Sequence changes in a nanobody designed against a GNAT family acetyltransferase

The target was a GNAT family acetyltransferase: MKYQISVAEIQDTETLVQFQLAMAQESEGTQLDYVTVREGVKNAIEDESKAIYLIARNEDNEAIGSLMLTTEWSDWNNTRYYWIQSVYVHPEFRRQGVFRELFEFARVIAENDNAGALRLYVDKENIVAQKVYQSLGMHDSHYLMYEL

The starting nanobody, numbered sequentially along its chain, was: QVQLQESGGGLVQPGSSLRLSCAASGFSLRYHYMHWVRQAPGKGPEWVSIISDVGDETNYATSVKGRFSISRDNPSKTLYLQMNSLRPEDSAVYYCARPRFLRASPDDPDGDYDYRGQGTQVTVSS

The predicted pose of the binder on its target:
Amino acid sequence: MKYQISVAEIQDTETLVQFQLAMAQESEGTQLDYVTVREGVKNAIEDESKAIYLIARNEDNEAIGSLMLTTEWSDWNNTRYYWIQSVYVHPEFRRQGVFRELFEFARVIAENDNAGALRLYVDKENIVAQKVYQSLGMHDSHYLMYEL
Amino acid sequence: QVQLQESGGGLVQPGSSLRLSCAASGFSLRYHYMHWVRQAPGKGPEWVSIISDVGDETNYATSVKGRFSISRDNPSKTLYLQMNSLRPEDSAVYYCARPRFLRASPDDPDGDYDYRGQGTQVTVSS
């Protein structure tokens, strides 16, 4: 079964919002504020300097997963690093290669922009996801994340 | 809002050249493979050419191969079709078109476009 990937546009806003609400509830038990998320998604779609979303669709044209790409500037490499964020795959379509397809296009986008790296964050205890990322050719970083 | 605007058509003699332009707005052209399609009066759409998102891969319909050249300039959000050695059978309205889905190869011209422009008329006659 082949999934088709597109860059999200304004008509995809509600779908992406629902994915983010579902992700937060499933992974952290958190109810995000709908209006805040809707405006955040809309603002990102309308301004590619903030982010872009990739959406996967099945044969029936149903949206079944998405991810967001953001960037940071590297003065050392005079290029961008890309970050995969906000990954969601609908429960009924998990373990069927949906994320692998989304990741492949994310990797191509980053490569075409001469990116210094393609990165993501993963919970230290989420071993299943870590193994998925390793199977895609990623490796852990030796840096720690600190925040205020 | 996604918009595509073609220009550069006209009335020319056989053997002449024209350069068509397609201005894109409302989306990030740099992520999308793009096509030129043409339609002559009383005929269905005919695929003409495809170019990859960064411009490193192109392909052409057999009828135009060697005479037409597709290119793009992503910073200015513009797609081009250089048409050389024009023939009367090249007369048509030319459209730039965006495929609905991202592509991995220019060899899959499925014709499922979600946007195209209003077109620019090319007429080749004596």
């Amino acid at each position: 079964m082949k999934y088709q990937i597109s860059v999200a546009e304004i008509q995809d806003t509600e779908t992406l919002v629902q994915f983010q609400l579902a992700m937060a509830q499933e992974s952290e038990g958190t109810q995000l504020d709908y209006v805040t998320v809707r405006e955040g998604v809309k603002n990102a779609i309308e301004d590619e300097s903030k982010a872009i979303y990739l959406i996967a669709r099945n044969e029936d044209n149903e949206a079944i997963g998405s991810l967001m790409l953001t960037t940071e500037w590297s003065d050392w490499n005079n290029t961008r690093y890309y970050w995969i964020q906000s990954v969601y795959v609908h429960p009924e379509f998990r373990r069927q290669g949906v994320f692998r397809e989304l990741f492949e296009f994310a990797r191509v986008i980053a490569e075409n922009d001469n990116a210094g790296a393609l990165r993501l964050y993963v919970d230290k205890e989420n071993i299943v996801a870590q193994k998925v990322y390793q199977s895609l050719g990623m490796h852990d970083s030796h840096y720690l994340m600190y925040e205020l | 809002q996604v918009q595509l605007q073609e220009s550069g058509g006209g009335l020319v003699q056989p053997g002449s050249s024209l350069r068509l332009s397609c201005a894109a707005s409302g989306f990030s052209l740099r992520y999308h493979y793009m096509h030129w399609v043409r339609q002559a009066p009383g005929k269905g759409p005919e695929w003409v050419s495809i170019i990859s998102d960064v411009g490193d891969e192109t392909n052409y319909a057999t009828s135009v191969k060697g005479r037409f050249s597709i290119s793009r300039d992503n910073p200015s959000k513009t797609l081009y079709l250089q048409m050389n050695s024009l023939r009367p059978e090249d007369s048509a309205v030319y459209y730039c078109a965006r495929p609905r889905f991202l592509r991995a190869s220019p060899d899959d011209p499925d014709g499922d476009y979600d946007y195209r422009g209003q077109g620019t008329q090319v007429t080749v006659s004596s």

All structures and shifts in binding described here were computed, and none was checked by experiment.

The first round changed Tyr31 to Leu in the binder's CDR1 loop. Basically, this pushed predicted binding upward. The tyrosine had rested against Val7, Ile52 and Ile109 of the target, and leucine kept all three contacts. That patch is aliphatic, so a smaller side chain without a hydroxyl may have suited it better. Leu31 was carried forward.

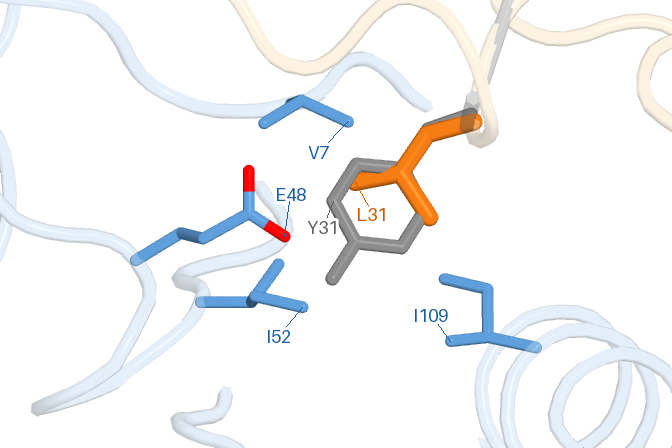
Tyr31 to Leu beside target Val7, Glu48, Ile52 and Ile109, with the old side chain in gray, the new one in orange and the target's residues in blue. Throughout, dashed lines are the polar contacts of just the one model drawn; only those that persist from model to model count as bonds in the text.

The second round changed binder Asp53 to Ser in CDR2, along with Leu102 to Gly and Arg103 to Ile in CDR3. Taken together, these were predicted to disfavor binding strongly, and the variant could not be placed reliably on the target. Asp53 had hydrogen-bonded to target Asn112, while Arg103 had only grazed target Phe105. Leu102 had made a backbone-to-backbone hydrogen bond with target Ile5 and packed against Ile5, Ser6, Val7 and Phe105. Losing the leucine side chain was a plausible cause, although the three effects could not be separated. None of the changes was kept.

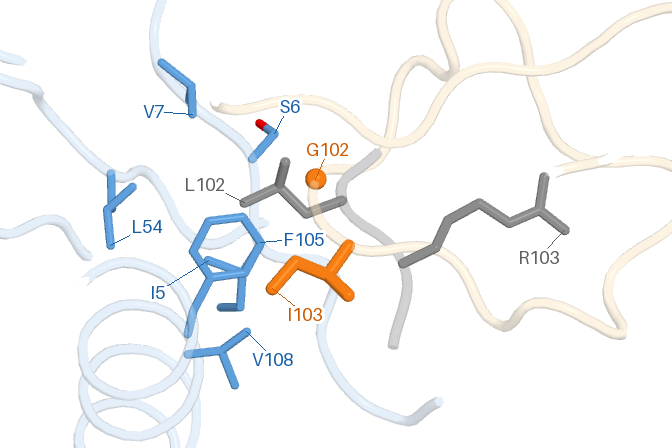
Leu102 to Gly and Arg103 to Ile near target Ile5, Ser6, Val7 and Phe105.

The third round changed binder Leu102 to Ile. Predicted binding after this change was far weaker than for the best design so far, and no dependable model of the complex emerged. Isoleucine is as large as leucine but branches closer to the backbone, which may have been awkward where that backbone paired with target Ile5. Leucine stayed.

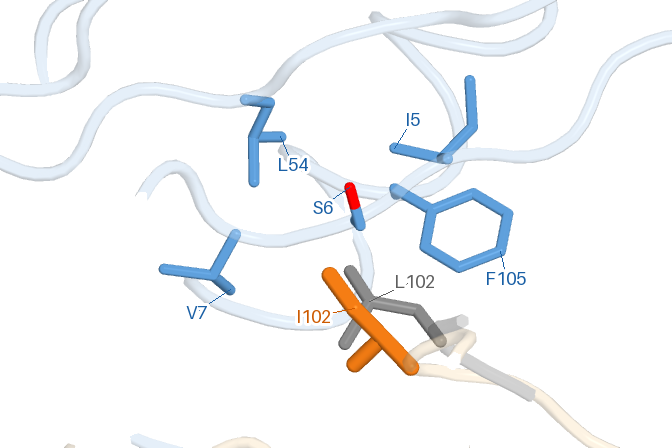
Leu102 to Ile among target Ile5, Ser6, Val7, Leu54 and Phe105.

The fourth round changed binder Asp53 to Gln. In essence, this moved computed binding upward. The hydrogen bond to target Asn112 gave way to a faint contact, which hardly explained the gain. Elsewhere, however, binder Arg103 acquired a hydrogen bond to the backbone of target Tyr3, a salt bridge with target Glu101 and packing against target Phe105. The benefit may therefore have come from a small shift in how the binder sat. Gln53 joined Leu31 in the best design so far.

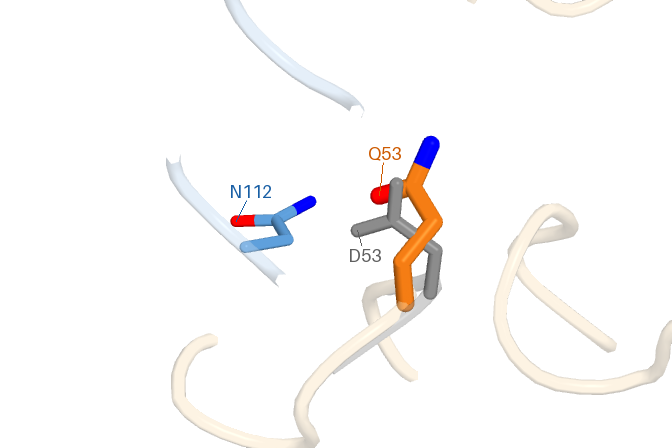
Asp53 to Gln beside target Asn112.

The fifth round changed Arg98 to Trp in the binder's CDR3. Taken on its own, this appeared to disfavor predicted binding heavily. Arginine had formed a salt bridge with target Glu9, which a bulky, neutral indole cannot reproduce. The variant's position on the target was uncertain, so the lost charge pair was only a likely explanation. Arg98 was retained.

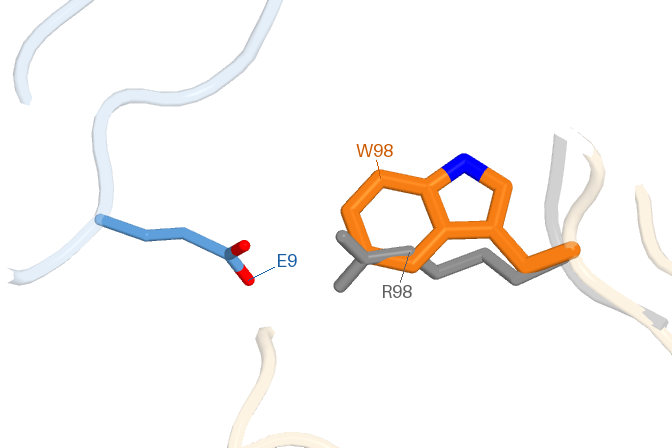
Arg98 to Trp beside target Glu9, with the variant laid onto the earlier design's pose.

The sixth round changed binder Arg30 to Phe, Phe101 to Tyr and Arg103 to Lys. Modelled binding afterward was far weaker. Position 30 traded a salt bridge with target Glu48 for packing against target Asp113. Tyr101 kept the ring's contact with target Gln4, and added packing against target Ser6 and a hydrogen bond to target Asn61. Lys103 merely brushed target Phe105, giving up arginine's contacts with Met1, Tyr3 and Glu101 of the target. The lost salt bridges may have outweighed anything tyrosine offered, but no one change could be blamed, and all were dropped.

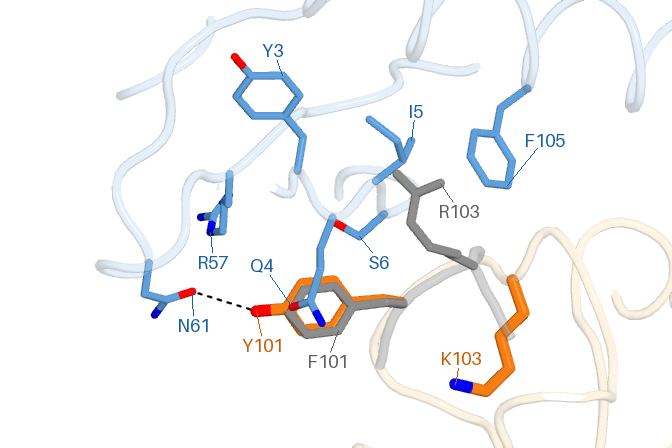
Phe101 to Tyr and Arg103 to Lys near target Tyr3, Gln4, Ser6, Asn61 and Phe105.

The seventh round changed binder Leu102 to Tyr. Basically, this drove predicted binding far downward and left no trustworthy bound arrangement. A rigid ring tipped with a hydroxyl probably fitted poorly where leucine had nestled among target Ile5, Val7 and Phe105. The change was discarded.

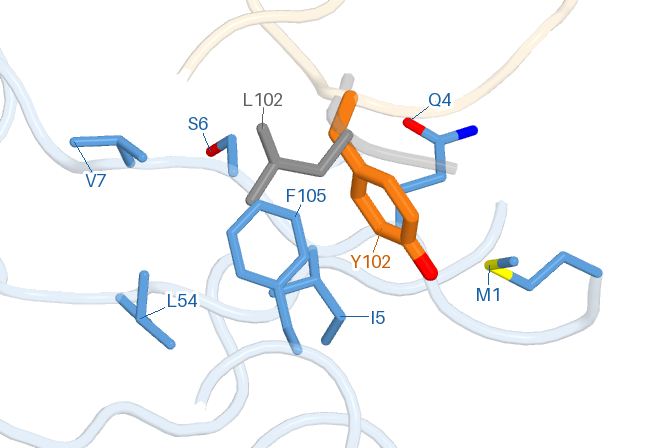
Leu102 to Tyr near target Gln4, Ile5, Ser6, Val7 and Phe105.

The eighth round changed binder Leu102 to Trp. By itself, this appeared to disfavor computed binding. Tryptophan preserved the backbone hydrogen bond with target Ile5, but its side chain left that strand to lie against Glu104, Phe105 and Val108 on a target helix. Neighboring binder Arg103 also lost its bond to target Tyr3 and its packing against target Phe105. The indole seemed too large for the space leucine had filled, and leucine remained.

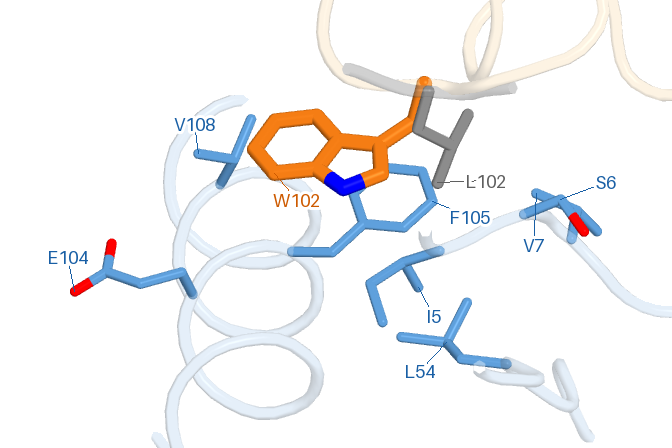
Leu102 to Trp with target Ile5, Val7, Glu104, Phe105 and Val108.

The ninth round changed binder Phe27 to Lys, Val54 to Ser and Ala104 to Lys. Binding after these changes was predicted to be stronger. Phe27 had scarcely reached target Glu9, whereas Lys27 hydrogen-bonded to the backbone of target Ile45. Ser54 gave up valine's packing against target Asn112 and found no stable partner. Where Ala104 had made no lasting contact, Lys104 formed a salt bridge with target Glu101 and lay against target Phe105, a pairing suited to its charged tip and hydrocarbon stem.

Nearby contacts shifted as well. Binder Tyr115 gained packing and a hydrogen bond with target Glu9, and target Ser6 now met binder Phe101 in place of Leu102. Binder Arg103 lost its links to target Tyr3 and Glu101. The lysine contacts were plausible contributors, but no change was tested alone. All three entered the best design so far.

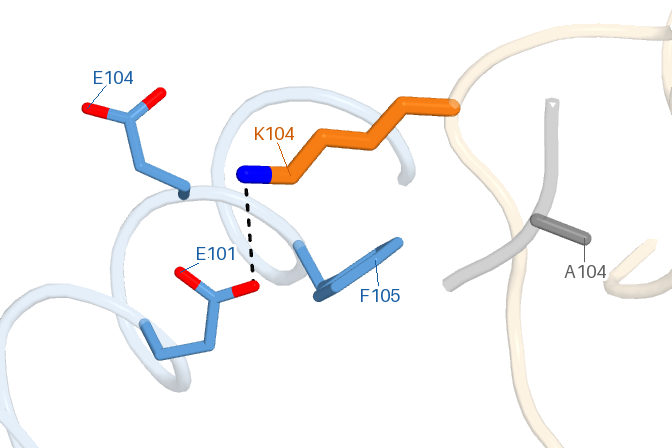
Ala104 to Lys near target Glu101, Glu104 and Phe105, with the old binder laid onto the new pose.

The tenth round changed Ser28 to Lys in the binder's CDR1. Put simply, this sent predicted binding sharply downward. Serine had been in only slight contact with target Glu48. Lysine packed against target Val7 and Glu48 and hydrogen-bonded to the backbones of target Ala8 and Ile45, while binder Lys27 gained a bond to the backbone of target Glu46. These added contacts did not explain the loss, though confining a long, charged side chain may have been costly. Ser28 stayed.

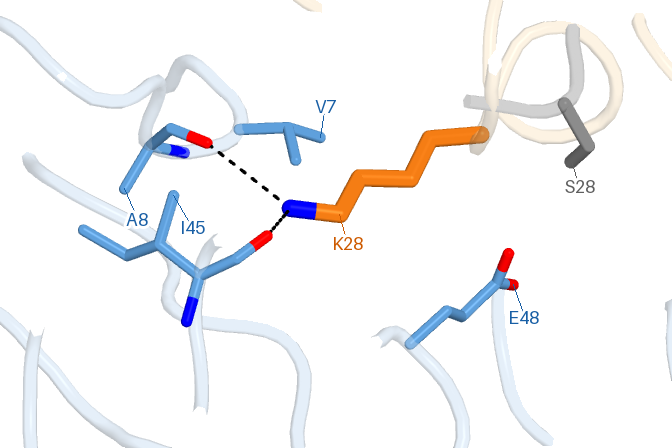
Ser28 to Lys among target Val7, Ala8, Ile45 and Glu48.

The eleventh round changed binder Phe101 to Val. Taken on its own, this was predicted to disfavor binding. Valine still touched target Gln4 but not Ser6, and binder Arg100 lost its hydrogen bond to target Asn61. Binder Leu102 regained contact with target Ser6, apparently without compensating. The broad ring probably covered this strand better, and it was kept.

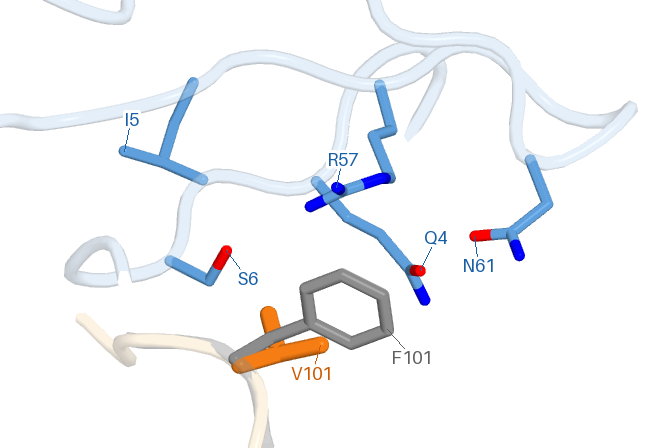
Phe101 to Val near target Gln4, Ser6, Arg57 and Asn61.

The twelfth round changed His32 to Ile in the binder's CDR1. Computed binding after this change was much weaker. Histidine had rested on target Val7, whereas isoleucine made no persistent contact with the target. The reach and flat shape of the ring seemed to matter more than hydrophobicity, and His32 was retained.

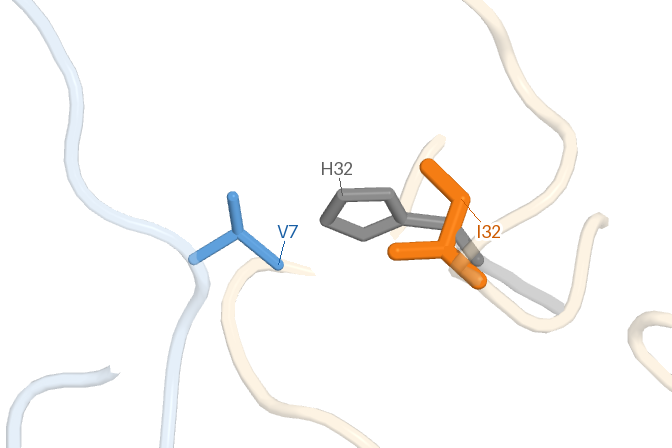
His32 to Ile beside target Val7.

The thirteenth round again changed binder Leu102 to Tyr, now alongside Lys27, Ser54 and Lys104. Basically, this pushed predicted binding steeply downward once more, with no convincing placement on the target. The newer contacts apparently could not make up for disturbing leucine's fit against target Ile5, Val7 and Phe105. The best design so far was unchanged.

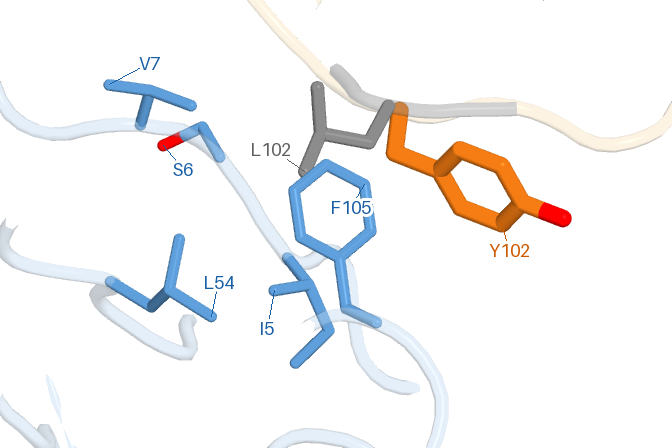
Leu102 to Tyr among target Ile5, Ser6, Val7, Leu54 and Phe105.

The fourteenth round changed binder Arg103 to Ser. Considered alone, this appeared roughly neutral for predicted binding. Both side chains only skimmed target Phe105. With binder Lys104 now supplying the salt bridge to target Glu101, the arginine probably had little left to contribute. Serine offered no clear gain and was not adopted.

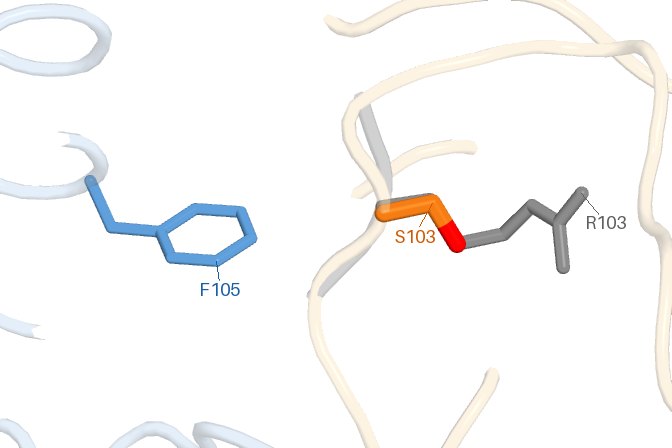
Arg103 to Ser beside target Phe105.

The fifteenth round changed binder Leu102 to Pro, Lys104 to Arg and Asp110 to Tyr. Binding afterward was expected to be far weaker, and the complex could not be modelled with confidence. Proline lacks an amide hydrogen and constrains the backbone, so it may have disrupted the pairing with target Ile5. Arginine kept the charge that had engaged target Glu101, and Asp110 had held no steady contact. Proline was thus the likeliest cause, though it was not tested separately. All three changes were set aside.

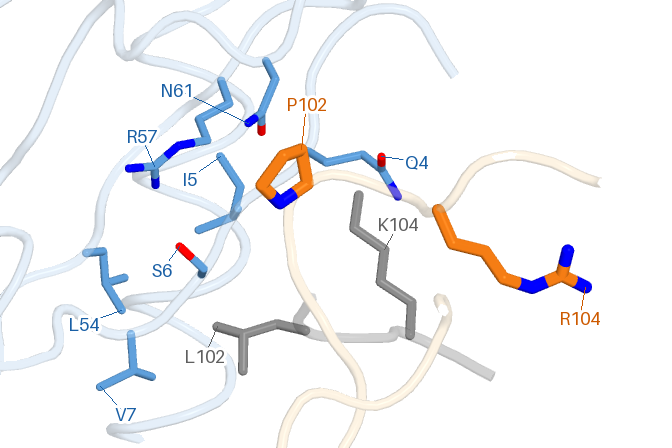
Leu102 to Pro and Lys104 to Arg with target Gln4, Ile5, Ser6 and Val7, the variant laid onto the earlier design's pose.

The sixteenth round returned to binder Leu102 to Ile, in the updated background. In short, this moved predicted binding far downward. Isoleucine kept both the backbone hydrogen bond with target Ile5 and the packing against target Ile5, Val7 and Phe105, so the contacts did not account for the result. Strain from branching near the backbone remained a possibility. Leucine was kept.

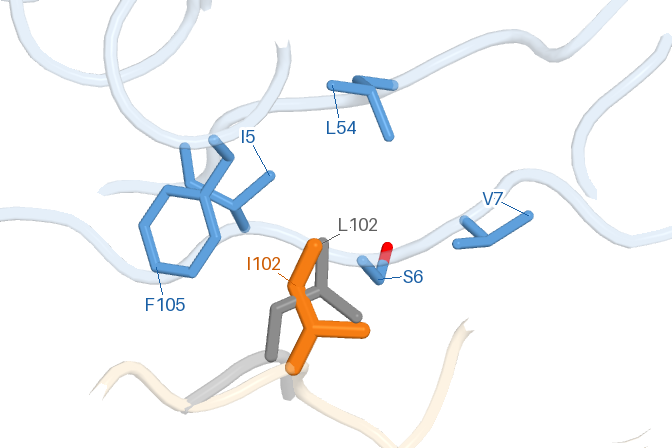
Leu102 to Ile with target Ile5, Ser6, Val7, Leu54 and Phe105.

The best design overall came from the ninth round and combined Phe27 to Lys, Tyr31 to Leu, Asp53 to Gln, Val54 to Ser and Ala104 to Lys. It was predicted to bind far better than the starting nanobody, with moderate confidence in the modelled interface.

Its sequence was: QVQLQESGGGLVQPGSSLRLSCAASGKSLRLHYMHWVRQAPGKGPEWVSIISQSGDETNYATSVKGRFSISRDNPSKTLYLQMNSLRPEDSAVYYCARPRFLRKSPDDPDGDYDYRGQGTQVTVSS

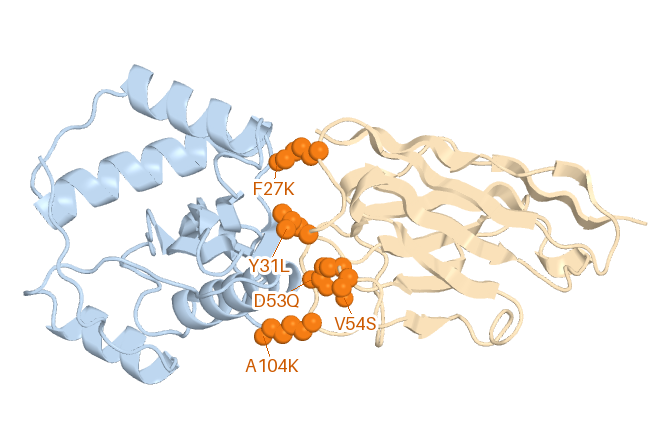
The whole final complex, with the target in pale blue, the binder in pale orange and the side chains that differ from the start as orange spheres.

Against this target, the predictions most consistently favored leucine at binder position 102, with its backbone bonded to target Ile5 and its side chain against Ile5, Val7 and Phe105. Around it, they favored an aromatic ring at binder position 101 over target Gln4 and Ser6, histidine at 32 on target Val7, and leucine at 31 on the aliphatic patch of target Val7, Ile52 and Ile109. The preferred design also met the target's acidic residues with positive charges, pairing binder Arg98, Arg30 and Lys104 with target Glu9, Glu48 and Glu101, respectively, although only Arg98 was tested alone. Glutamine was preferred to aspartate at binder position 53, Lys27 and Ser54 were supported only as part of a group, and position 103 tolerated serine once Lys104 was present.

The predictions argued against isoleucine or large aromatics at binder position 102 and, less directly, against glycine or proline there. They also disfavored tryptophan at 98, valine at 101, isoleucine at 32, and lysine at 28, where a small serine fared much better despite touching less of the target.